# Designing a nanobody against a DUF2750 protein

The target is a DUF2750 domain-containing protein from Alteromonadaceae. Its binding site combines a helical stretch bearing tryptophan and leucine with nearby strands and loops, which carry many acidic side chains and a few basic ones.

Target sequence: MTNKNDVIAQSDPQSRYLFFMQSAVDHQEIWILNDSDGCVMFNTDDEDCVPVWPSQEHAQAWAVDEWQDCEAKSIELKVWLERWTRGLEGDELAVVVFPNIEQEGYVMDPEELDAALRKKMNKQQSR

Starting binder, a 113-residue nanobody: QVQLVESGGGLVQPGRSLRLSCAASGYDGPFFYMAWYRQAPGKQRELVASIFLRGGTVYADSVKGRFTISRDNGKNTVYLQMNSLKPEDTAVYYCNVGFDTYWGQGTQVTVSS

This is the structural model for those sequences.
Amino acid sequence: MTNKNDVIAQSDPQSRYLFFMQSAVDHQEIWILNDSDGCVMFNTDDEDCVPVWPSQEHAQAWAVDEWQDCEAKSIELKVWLERWTRGLEGDELAVVVFPNIEQEGYVMDPEELDAALRKKMNKQQSR
Amino acid sequence: QVQLVESGGGLVQPGRSLRLSCAASGYDGPFFYMAWYRQAPGKQRELVASIFLRGGTVYADSVKGRFTISRDNGKNTVYLQMNSLKPEDTAVYYCNVGFDTYWGQGTQVTVSS
């Protein structure tokens, strides 16, 4: 049985980050996981983080074991930039980009992710 | 079954204050995201303010410095303190929790000059 559909999800953190950035701008959305208590968060290296994914399928694939009852939810990219960046800053939360089951993704401050997304959008705004 | 109970709306003169409240029931933990929206006649619903689980806030430019959103996680309640009210603040104000998942029925705020 091949795992062809999981190629990017099983790649290194930098490749997942680049894929996430392209996907978020192409599709104008960012995916999170919700549970009955709201947005999924977890702690890593003394920092509380919100995980984000490029698609419903990638987010839902991470939702195993203790997270199995979570549902992927899309956030429009405009809404992320207008609300989530500042909200997460104010909550002192970081963002972990496209974690998979075996490896965490890049951990970024919300303002770092925001700046990177805007830069990516500007390079594509010629049309 | 989540239920939202809004209160605090009314008719006031310009320059006065109102405090809106929205209590959520049927949900055991605090919501990660709570917000107030408003909709004036003939206009689209717009975000007024939002507040994240630990107190991070976002305001519409039109209300910065005049409105304050706050929350009491023990009561699962979100508040909107509206100071220096203007006629353009006239609208139905809606409570939103769970990021567009649950909405209140709205409370009317009318600022009459």

All structures and effects on binding here are computational predictions, not measurements. Numbering runs sequentially along each chain rather than by an antibody scheme, and CDR1 to CDR3 are the nanobody's binding loops. Residues are the binder's unless marked as the target's. Each mutant is built on and compared with the incumbent, the best design so far.

## 1. Pro30Gly + Gly56Ser + Val58Ile

Q: Pro30 grazes target Asp37, the Gly56 backbone hydrogen-bonds to target Asp91, and Val58 rests against target Arg83. Is binding impaired by Pro30Gly + Gly56Ser + Val58Ile?

A: Yes, predicted binding is impaired, and the starting design stays. No reliable pose emerges, so the loss cannot be traced to one substitution.

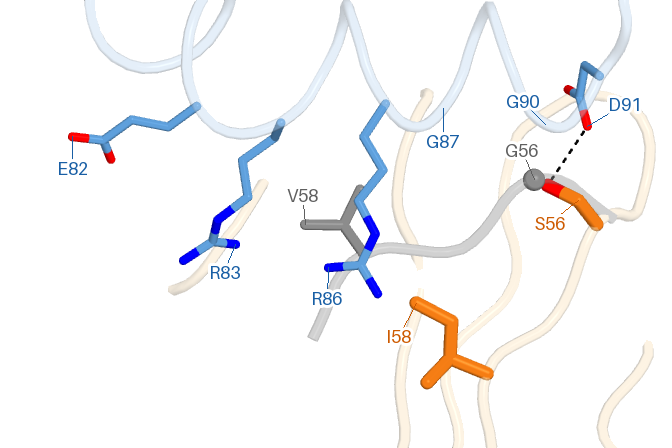
Gly56Ser + Val58Ile near target Arg83, Arg86 and Asp91, with old side chains gray, new ones orange and target residues blue. The close-ups each come from a single predicted structure, whose polar contacts are dashed; the text goes by what most predictions agree on, which may be fewer bonds.

## 2. Tyr27Phe + Pro30Gly

Q: In CDR1, Tyr27 lies against target Ser36 and Asp37 and hydrogen-bonds to their backbone, while Pro30 brushes the same aspartate. Does Tyr27Phe + Pro30Gly outperform the incumbent at binding?

A: No, it is predicted to underperform, and its placement is uncertain. Phenylalanine lacks the hydrogen-bonding hydroxyl and glycine may loosen the loop; either could matter.

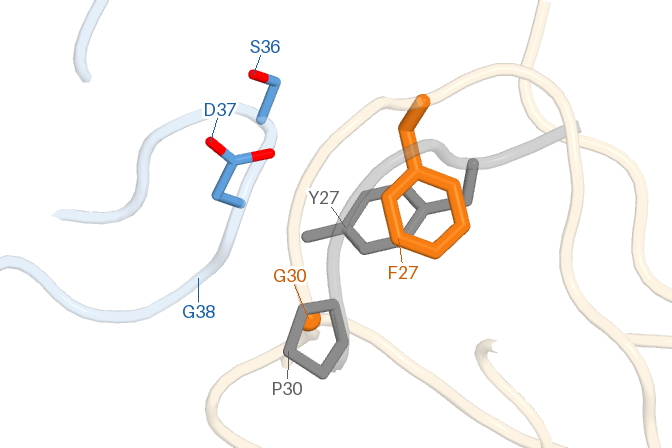
Tyr27Phe + Pro30Gly beside target Ser36, Asp37 and Gly38.

## 3. Ser50Gly + Arg54Phe

Q: In CDR2, Ser50 just reaches target Arg83, while Arg54 forms a salt bridge with target Asp48 and a backbone hydrogen bond to target Asp91. Characterise the binding outcome of Ser50Gly + Arg54Phe.

A: Impaired binding is predicted, with no dependable pose. Replacing a positive charge with an aromatic ring beside two aspartates is a plausible cause.

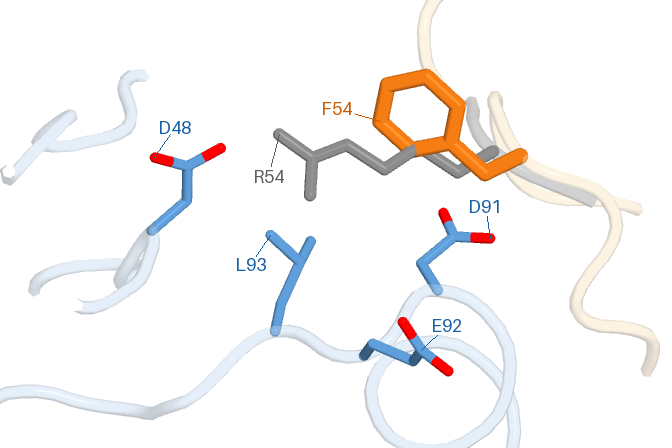
Arg54Phe near target Asp48, Asp91 and Leu93.

## 4. Tyr33Leu + Phe52Tyr + Arg54Ser

Q: Tyr33 hydrogen-bonds to target Arg83, Phe52 lies on the target's helix at Trp84 and Gly87, and Arg54 pairs with target Asp48. Does Tyr33Leu + Phe52Tyr + Arg54Ser weaken the interaction?

A: Yes, it weakens the modelled interaction. The new contacts are unresolved, but leucine cannot supply tyrosine's hydrogen bond, nor serine a salt bridge.

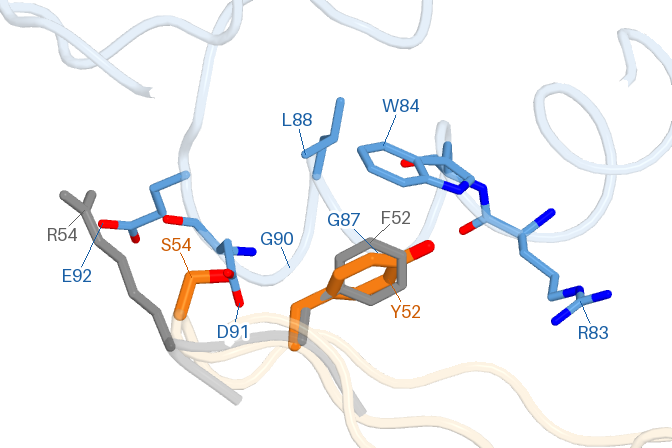
Phe52Tyr + Arg54Ser overlaid on the incumbent's pose, near target Trp84, Gly87 and Asp91.

## 5. Phe32Leu + Leu53Ile + Gly56Ala

Q: Phe32 nestles among target Gly38, Cys39, Met41, Trp84 and Leu93. The backbones of Leu53 and Gly56 bond to target Asp91. How does Phe32Leu + Leu53Ile + Gly56Ala change binding?

A: It erodes predicted binding and leaves no trustworthy pose. Leucine may fit the hydrophobic patch poorly, or the branching of isoleucine may strain CDR2, but the effects cannot be separated.

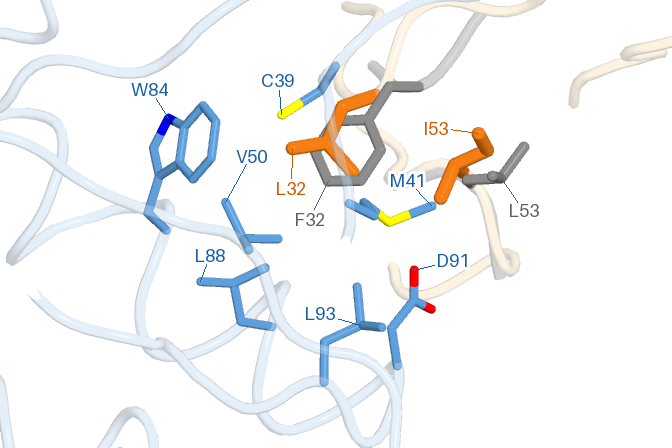
Phe32Leu + Leu53Ile near target Met41, Trp84, Asp91 and Leu93.

## 6. Phe32Lys + Thr57Leu

Q: Phe32 occupies that hydrophobic patch, while Thr57 has no consistent target contact. Give me a call on Phe32Lys + Thr57Leu: keep, cut, or indifferent?

A: Cut; computed binding worsens. The mutant docks unconvincingly, perhaps because burying lysine's charge among nonpolar groups is costly.

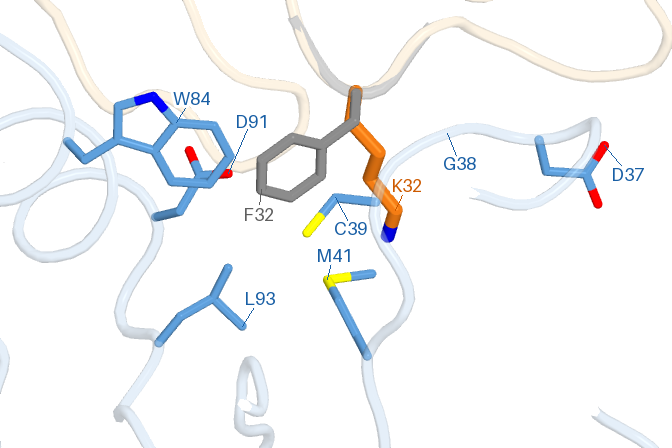
Phe32Lys overlaid on the incumbent's pose, among target Cys39, Met41, Trp84 and Leu93.

## 7. Ser50Gln + Gly56Glu

Q: Ser50 lightly touches target Arg83, and the Gly56 backbone bonds to target Asp91. Is binding impaired by Ser50Gln + Gly56Glu?

A: Yes, it is predicted to be impaired, and the pose is unclear. Glutamate could repel target Asp91, and glutamine may be too large for position 50.

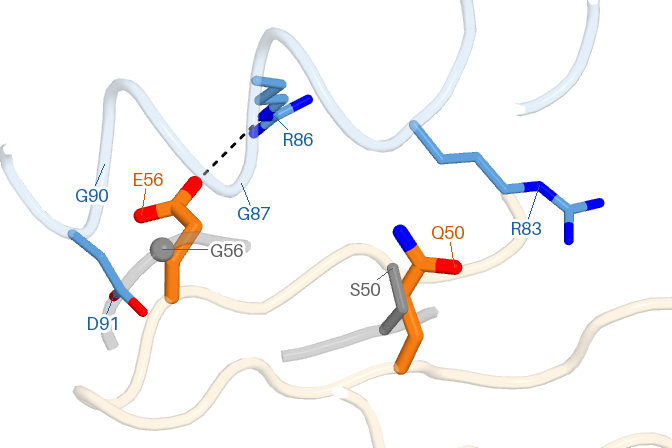
Ser50Gln + Gly56Glu near target Arg83, Gly90 and Asp91.

## 8. Gly55Asn + Thr57Ala

Q: Gly55 also offers a backbone hydrogen bond to target Asp91, whereas Thr57 has no steady partner. Does Gly55Asn + Thr57Ala outperform the incumbent?

A: No, it underperforms in the prediction, without a settled pose. The CDR2 turn may need glycine's conformational freedom at position 55.

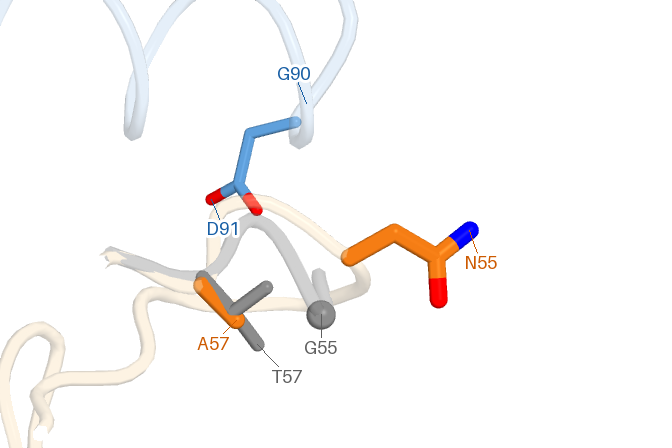
Gly55Asn + Thr57Ala overlaid on the incumbent's pose, near target Gly90 and Asp91.

## 9. Pro30Ser

Q: Pro30 makes only glancing contact with target Asp37. Characterise the binding outcome of Pro30Ser.

A: Improved binding is predicted, and this mutant becomes the incumbent. Ser30 only skims target Asp37 and Gly38, but Phe32 now reaches target Leu88, and Arg54 reaches target Leu93. Releasing proline's backbone constraint may let the loops settle better.

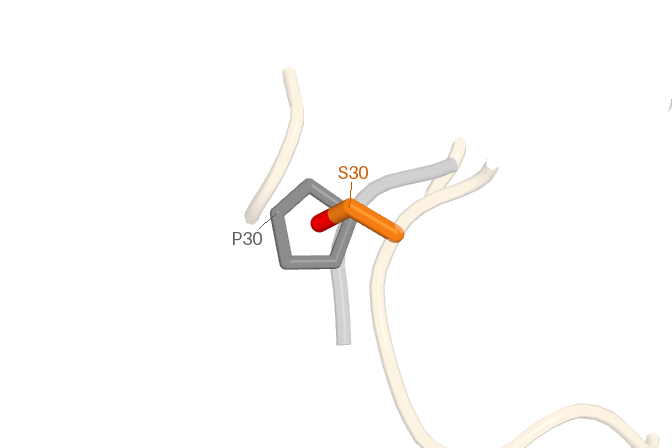
Pro30Ser, with no target residue close enough to be drawn.

## 10. Tyr33Glu + Gly56Ala

Q: Tyr33 hydrogen-bonds to target Arg83, and Gly56 meets target Asp91 through its backbone. Does Tyr33Glu + Gly56Ala weaken the interaction?

A: No, the modelled interaction tightens greatly, and both substitutions carry forward. Glu33 forms a salt bridge with target Arg83 and a hydrogen bond to target Trp84. Ala56 keeps its backbone bond and tucks against target Gly87, Gly90 and Asp91. Elsewhere, Ser30 gains backbone bonds to target Ser36 and Gly38, while Tyr27 loses its bond to that serine.

Charge pairing and a methyl group that fits over two glycines could both help. Gly56Ala also appears in mutant 5, whose loss may therefore stem from its other substitutions.

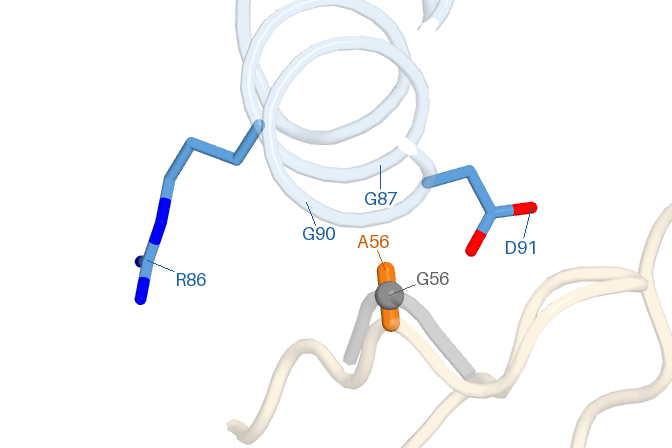
Gly56Ala beside target Gly87, Gly90 and Asp91.

## 11. Leu53Tyr + Arg54Lys + Gly55Ser

Q: Leu53, Arg54 and Gly55 all hold target Asp91 through their backbones, and Arg54 also pairs with target Asp48. Explain briefly how Leu53Tyr + Arg54Lys + Gly55Ser changes binding.

A: It sharply erodes predicted binding, and no credible pose remains. Lysine preserves the charge, so altered side-chain fit or loop shape is the likelier cause.

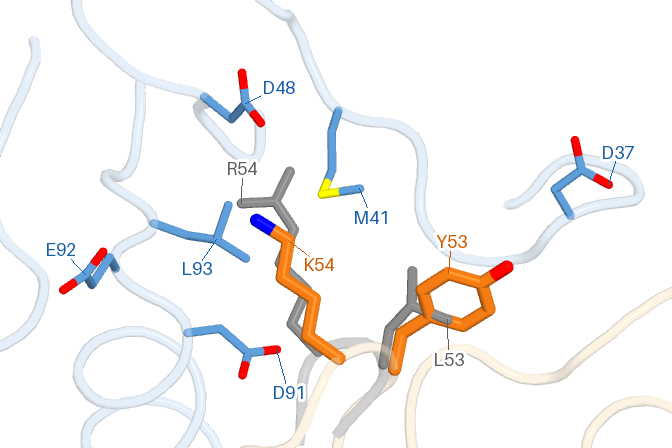
Leu53Tyr + Arg54Lys near target Met41, Asp48 and Asp91.

## 12. Phe99Ser

Q: In CDR3, Phe99 lies against target Ile32, Asn34, Lys73, Ile75 and Trp84. Give me a call on Phe99Ser: keep, cut, or indifferent?

A: Indifferent; predicted binding is about flat, and the incumbent stays. Ser99 only brushes target Lys73, Ile75 and Trp84, which suggests the ring's packing brings little net benefit.

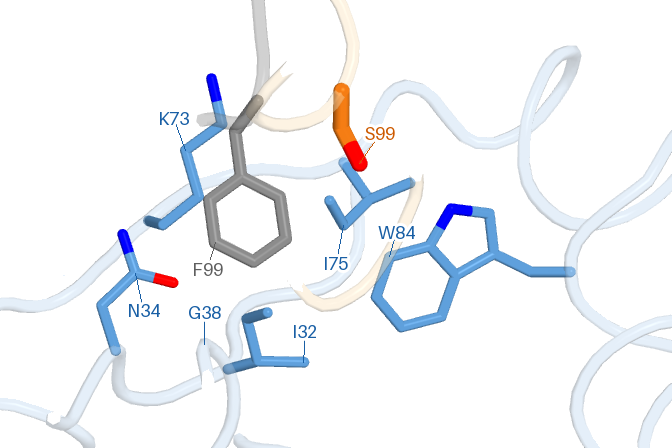
Phe99Ser near target Lys73, Ile75 and Trp84.

## 13. Phe32Met + Gly98Asp + Phe99Ser

Q: Phe32 contacts target Gly38, Cys39, Trp84, Leu88 and Leu93. Gly98 has no regular partner, and Phe99 covers the surface around target Ile75. Is binding impaired by Phe32Met + Gly98Asp + Phe99Ser?

A: Not at all; predicted binding is greatly enhanced, and all three carry forward. Met32 retains those contacts except target Gly38, Asp98 sits against target Lys73, and Ser99 hydrogen-bonds to target Arg83. CDR1 also rearranges its bonds to the target's loop backbone.

Flexible methionine may fit the patch better, and aspartate complements the lysine's charge. Phe99Ser alone changes little, so the gain probably needs at least one of its companions.

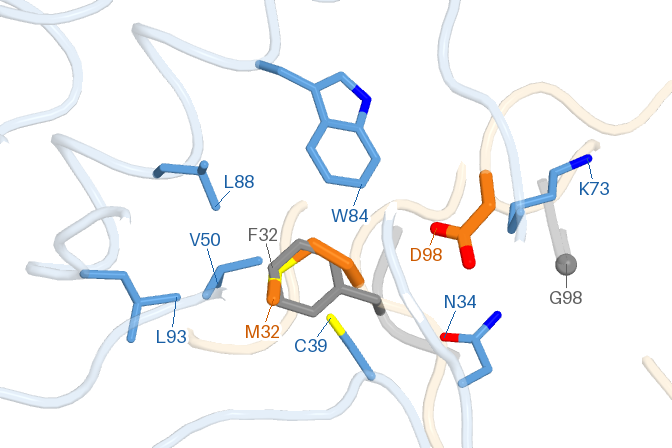
Phe32Met + Gly98Asp near target Cys39, Lys73, Trp84 and Leu88.

## 14. Phe52Glu + Leu53Asn + Ser99Lys

Q: Phe52 rests on target Arg83, Trp84 and Gly87. The Leu53 backbone bonds to target Asp91, and Ser99 to target Arg83. Does Phe52Glu + Leu53Asn + Ser99Lys outperform the incumbent?

A: No, it is predicted to underperform badly and cannot be placed reliably. Glutamate gives up aromatic packing on the helix, and lysine may repel target Arg83. Losing Leu53 could also contribute.

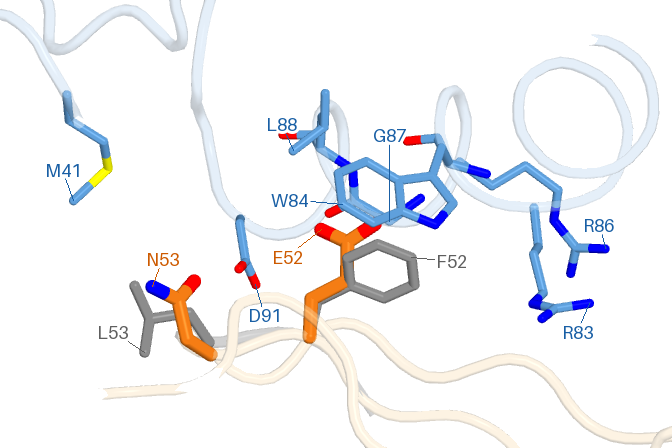
Phe52Glu + Leu53Asn overlaid on the incumbent's pose, near target Arg83, Trp84 and Asp91.

## 15. Gly29Asn + Ser50His + Arg54Lys

Q: Gly29 bonds backbone to backbone with target Ser36, Ser50 grazes target Arg83, and Arg54 pairs with target Asp48. Characterise the binding outcome of Gly29Asn + Ser50His + Arg54Lys.

A: Severely impaired binding is predicted. Lys54 keeps the salt bridge and His50 presses on target Arg83, but the pose shifts. Tyr27, Asn29 and Ser30 lose hydrogen bonds along target Asp35 to Gly38, which may account for part of the loss.

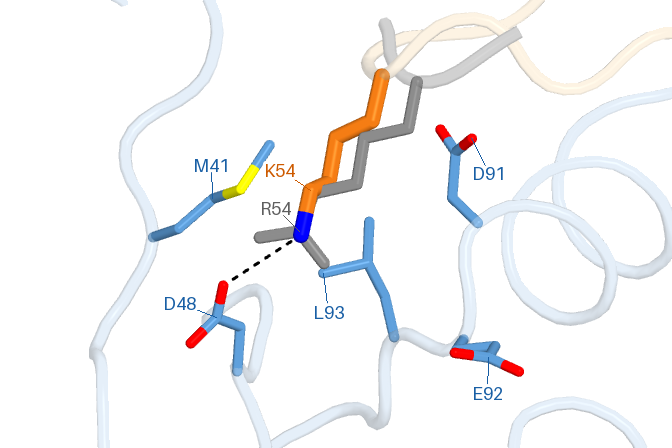
Arg54Lys near target Met41, Asp48 and Asp91.

## 16. Ser50His

Q: Ser50 is only just in contact with target Arg83. Does Ser50His alone weaken the interaction?

A: Yes, it greatly weakens the modelled interaction. His50 packs against target Arg83, while Glu33 and Val58 stop doing so. The ring probably crowds out better partners, and it could by itself explain mutant 15.

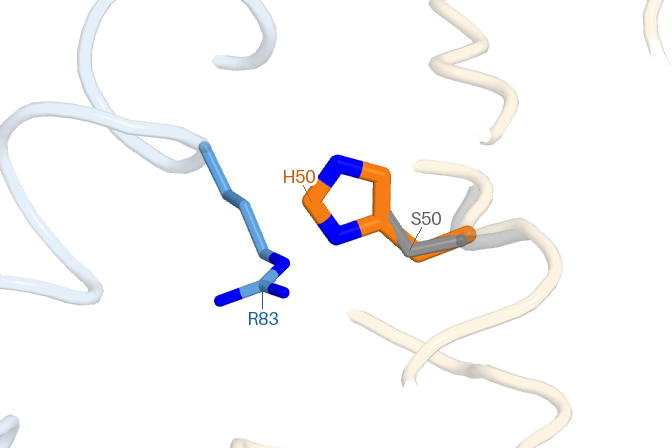
Ser50His beside target Arg83.

## 17. Leu53Tyr + Val58Leu + Thr101Asp

Q: The Leu53 backbone bonds to target Asp91, Val58 touches target Arg83 and Arg86, and Thr101 has no lasting contact. How does Leu53Tyr + Val58Leu + Thr101Asp change binding?

A: It strongly erodes computed binding. Tyr53 keeps its bond and adds target Met41, Leu58 keeps both arginines, and Asp101 stays unengaged. Phe52 loses contact with target Arg83, but the contacts hardly explain so large a drop.

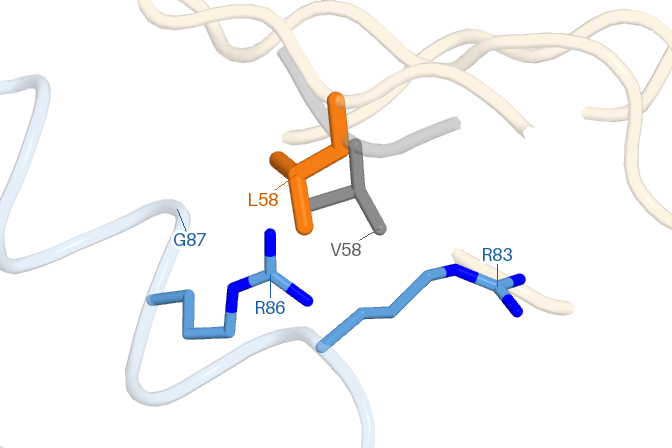
Val58Leu beside target Arg83, Arg86 and Gly87.

## 18. Leu53Ala

Q: Leu53 engages target Asp91 through its backbone alone. Give me a call on Leu53Ala: keep, cut, or indifferent?

A: Cut; predicted binding worsens greatly. Ala53 keeps the hydrogen bond, so the contacts offer no explanation. Leucine's particular shape may support the loop, which would fit the losses in mutants carrying isoleucine, tyrosine or asparagine here.

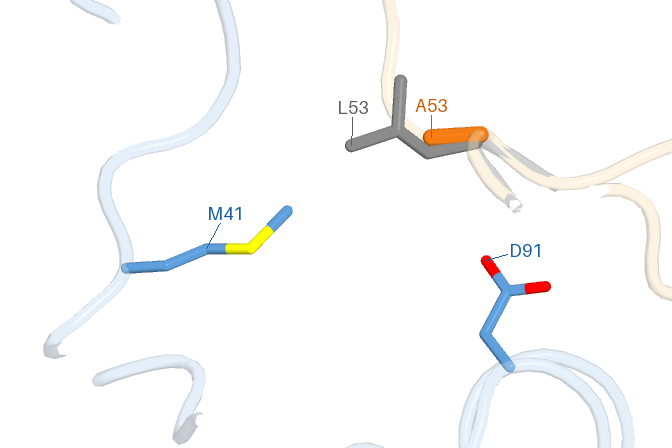
Leu53Ala near target Met41 and Asp91.

## 19. Tyr27Gln

Q: Tyr27 hydrogen-bonds to the backbone of target Asp35 and Gly38. Is binding impaired by Tyr27Gln?

A: Yes, predicted binding is impaired. Gln27 merely grazes both residues, suggesting that tyrosine's rigid ring positions its hydroxyl in a way glutamine cannot imitate.

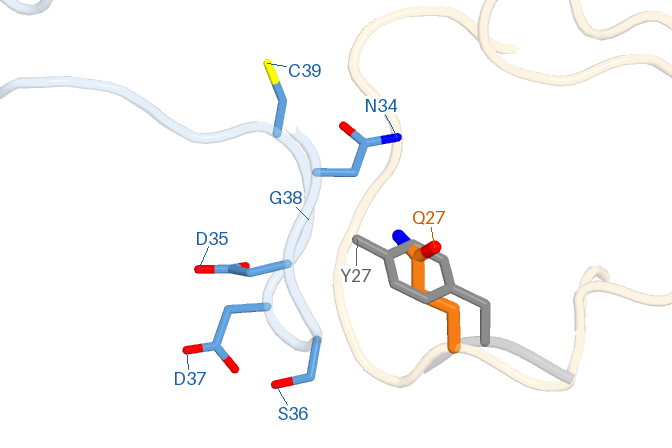
Tyr27Gln beside the target segment from Asn34 to Cys39.

## What the target wants

The best design is mutant 13, predicted to bind far better than the start. It carries Pro30Ser + Phe32Met + Tyr33Glu + Gly56Ala + Gly98Asp + Phe99Ser.

Final sequence: QVQLVESGGGLVQPGRSLRLSCAASGYDGSFMEMAWYRQAPGKQRELVASIFLRGATVYADSVKGRFTISRDNGKNTVYLQMNSLKPEDTAVYYCNVDSDTYWGQGTQVTVSS

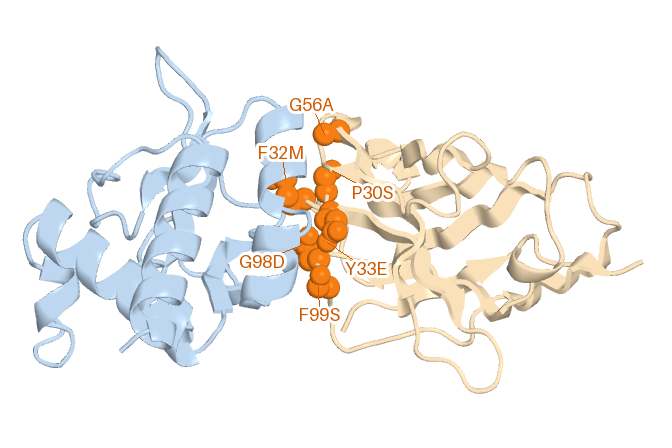
The final complex, with the target pale blue, the binder pale orange and side chains that differ from the start as orange spheres.

In CDR1, the predictions favor tyrosine at 27 and serine at 30, which join Gly29 in hydrogen-bonding to the backbone of target Asp35 to Cys39. They favor nonpolar packing around target Trp84, supplied by methionine at 32 and phenylalanine at 52. In CDR2, they favor Leu53, Arg54, Gly55 and a small Ala56, whose backbones together grip target Asp91.

Around this core, the favored design matches charges: Glu33 with target Arg83, Arg54 with target Asp48, and Asp98 and Asp100 with target Lys73. Position 99 needs no aromatic ring. Met32, Glu33, Ala56 and Asp98 are supported only in combination with other substitutions.

The predictions argue most directly against histidine at 50, alanine at 53 and glutamine at 27. Combined mutants also suggest avoiding charge at 32, 52 or 56, and leaving Arg54 and Gly55 in place.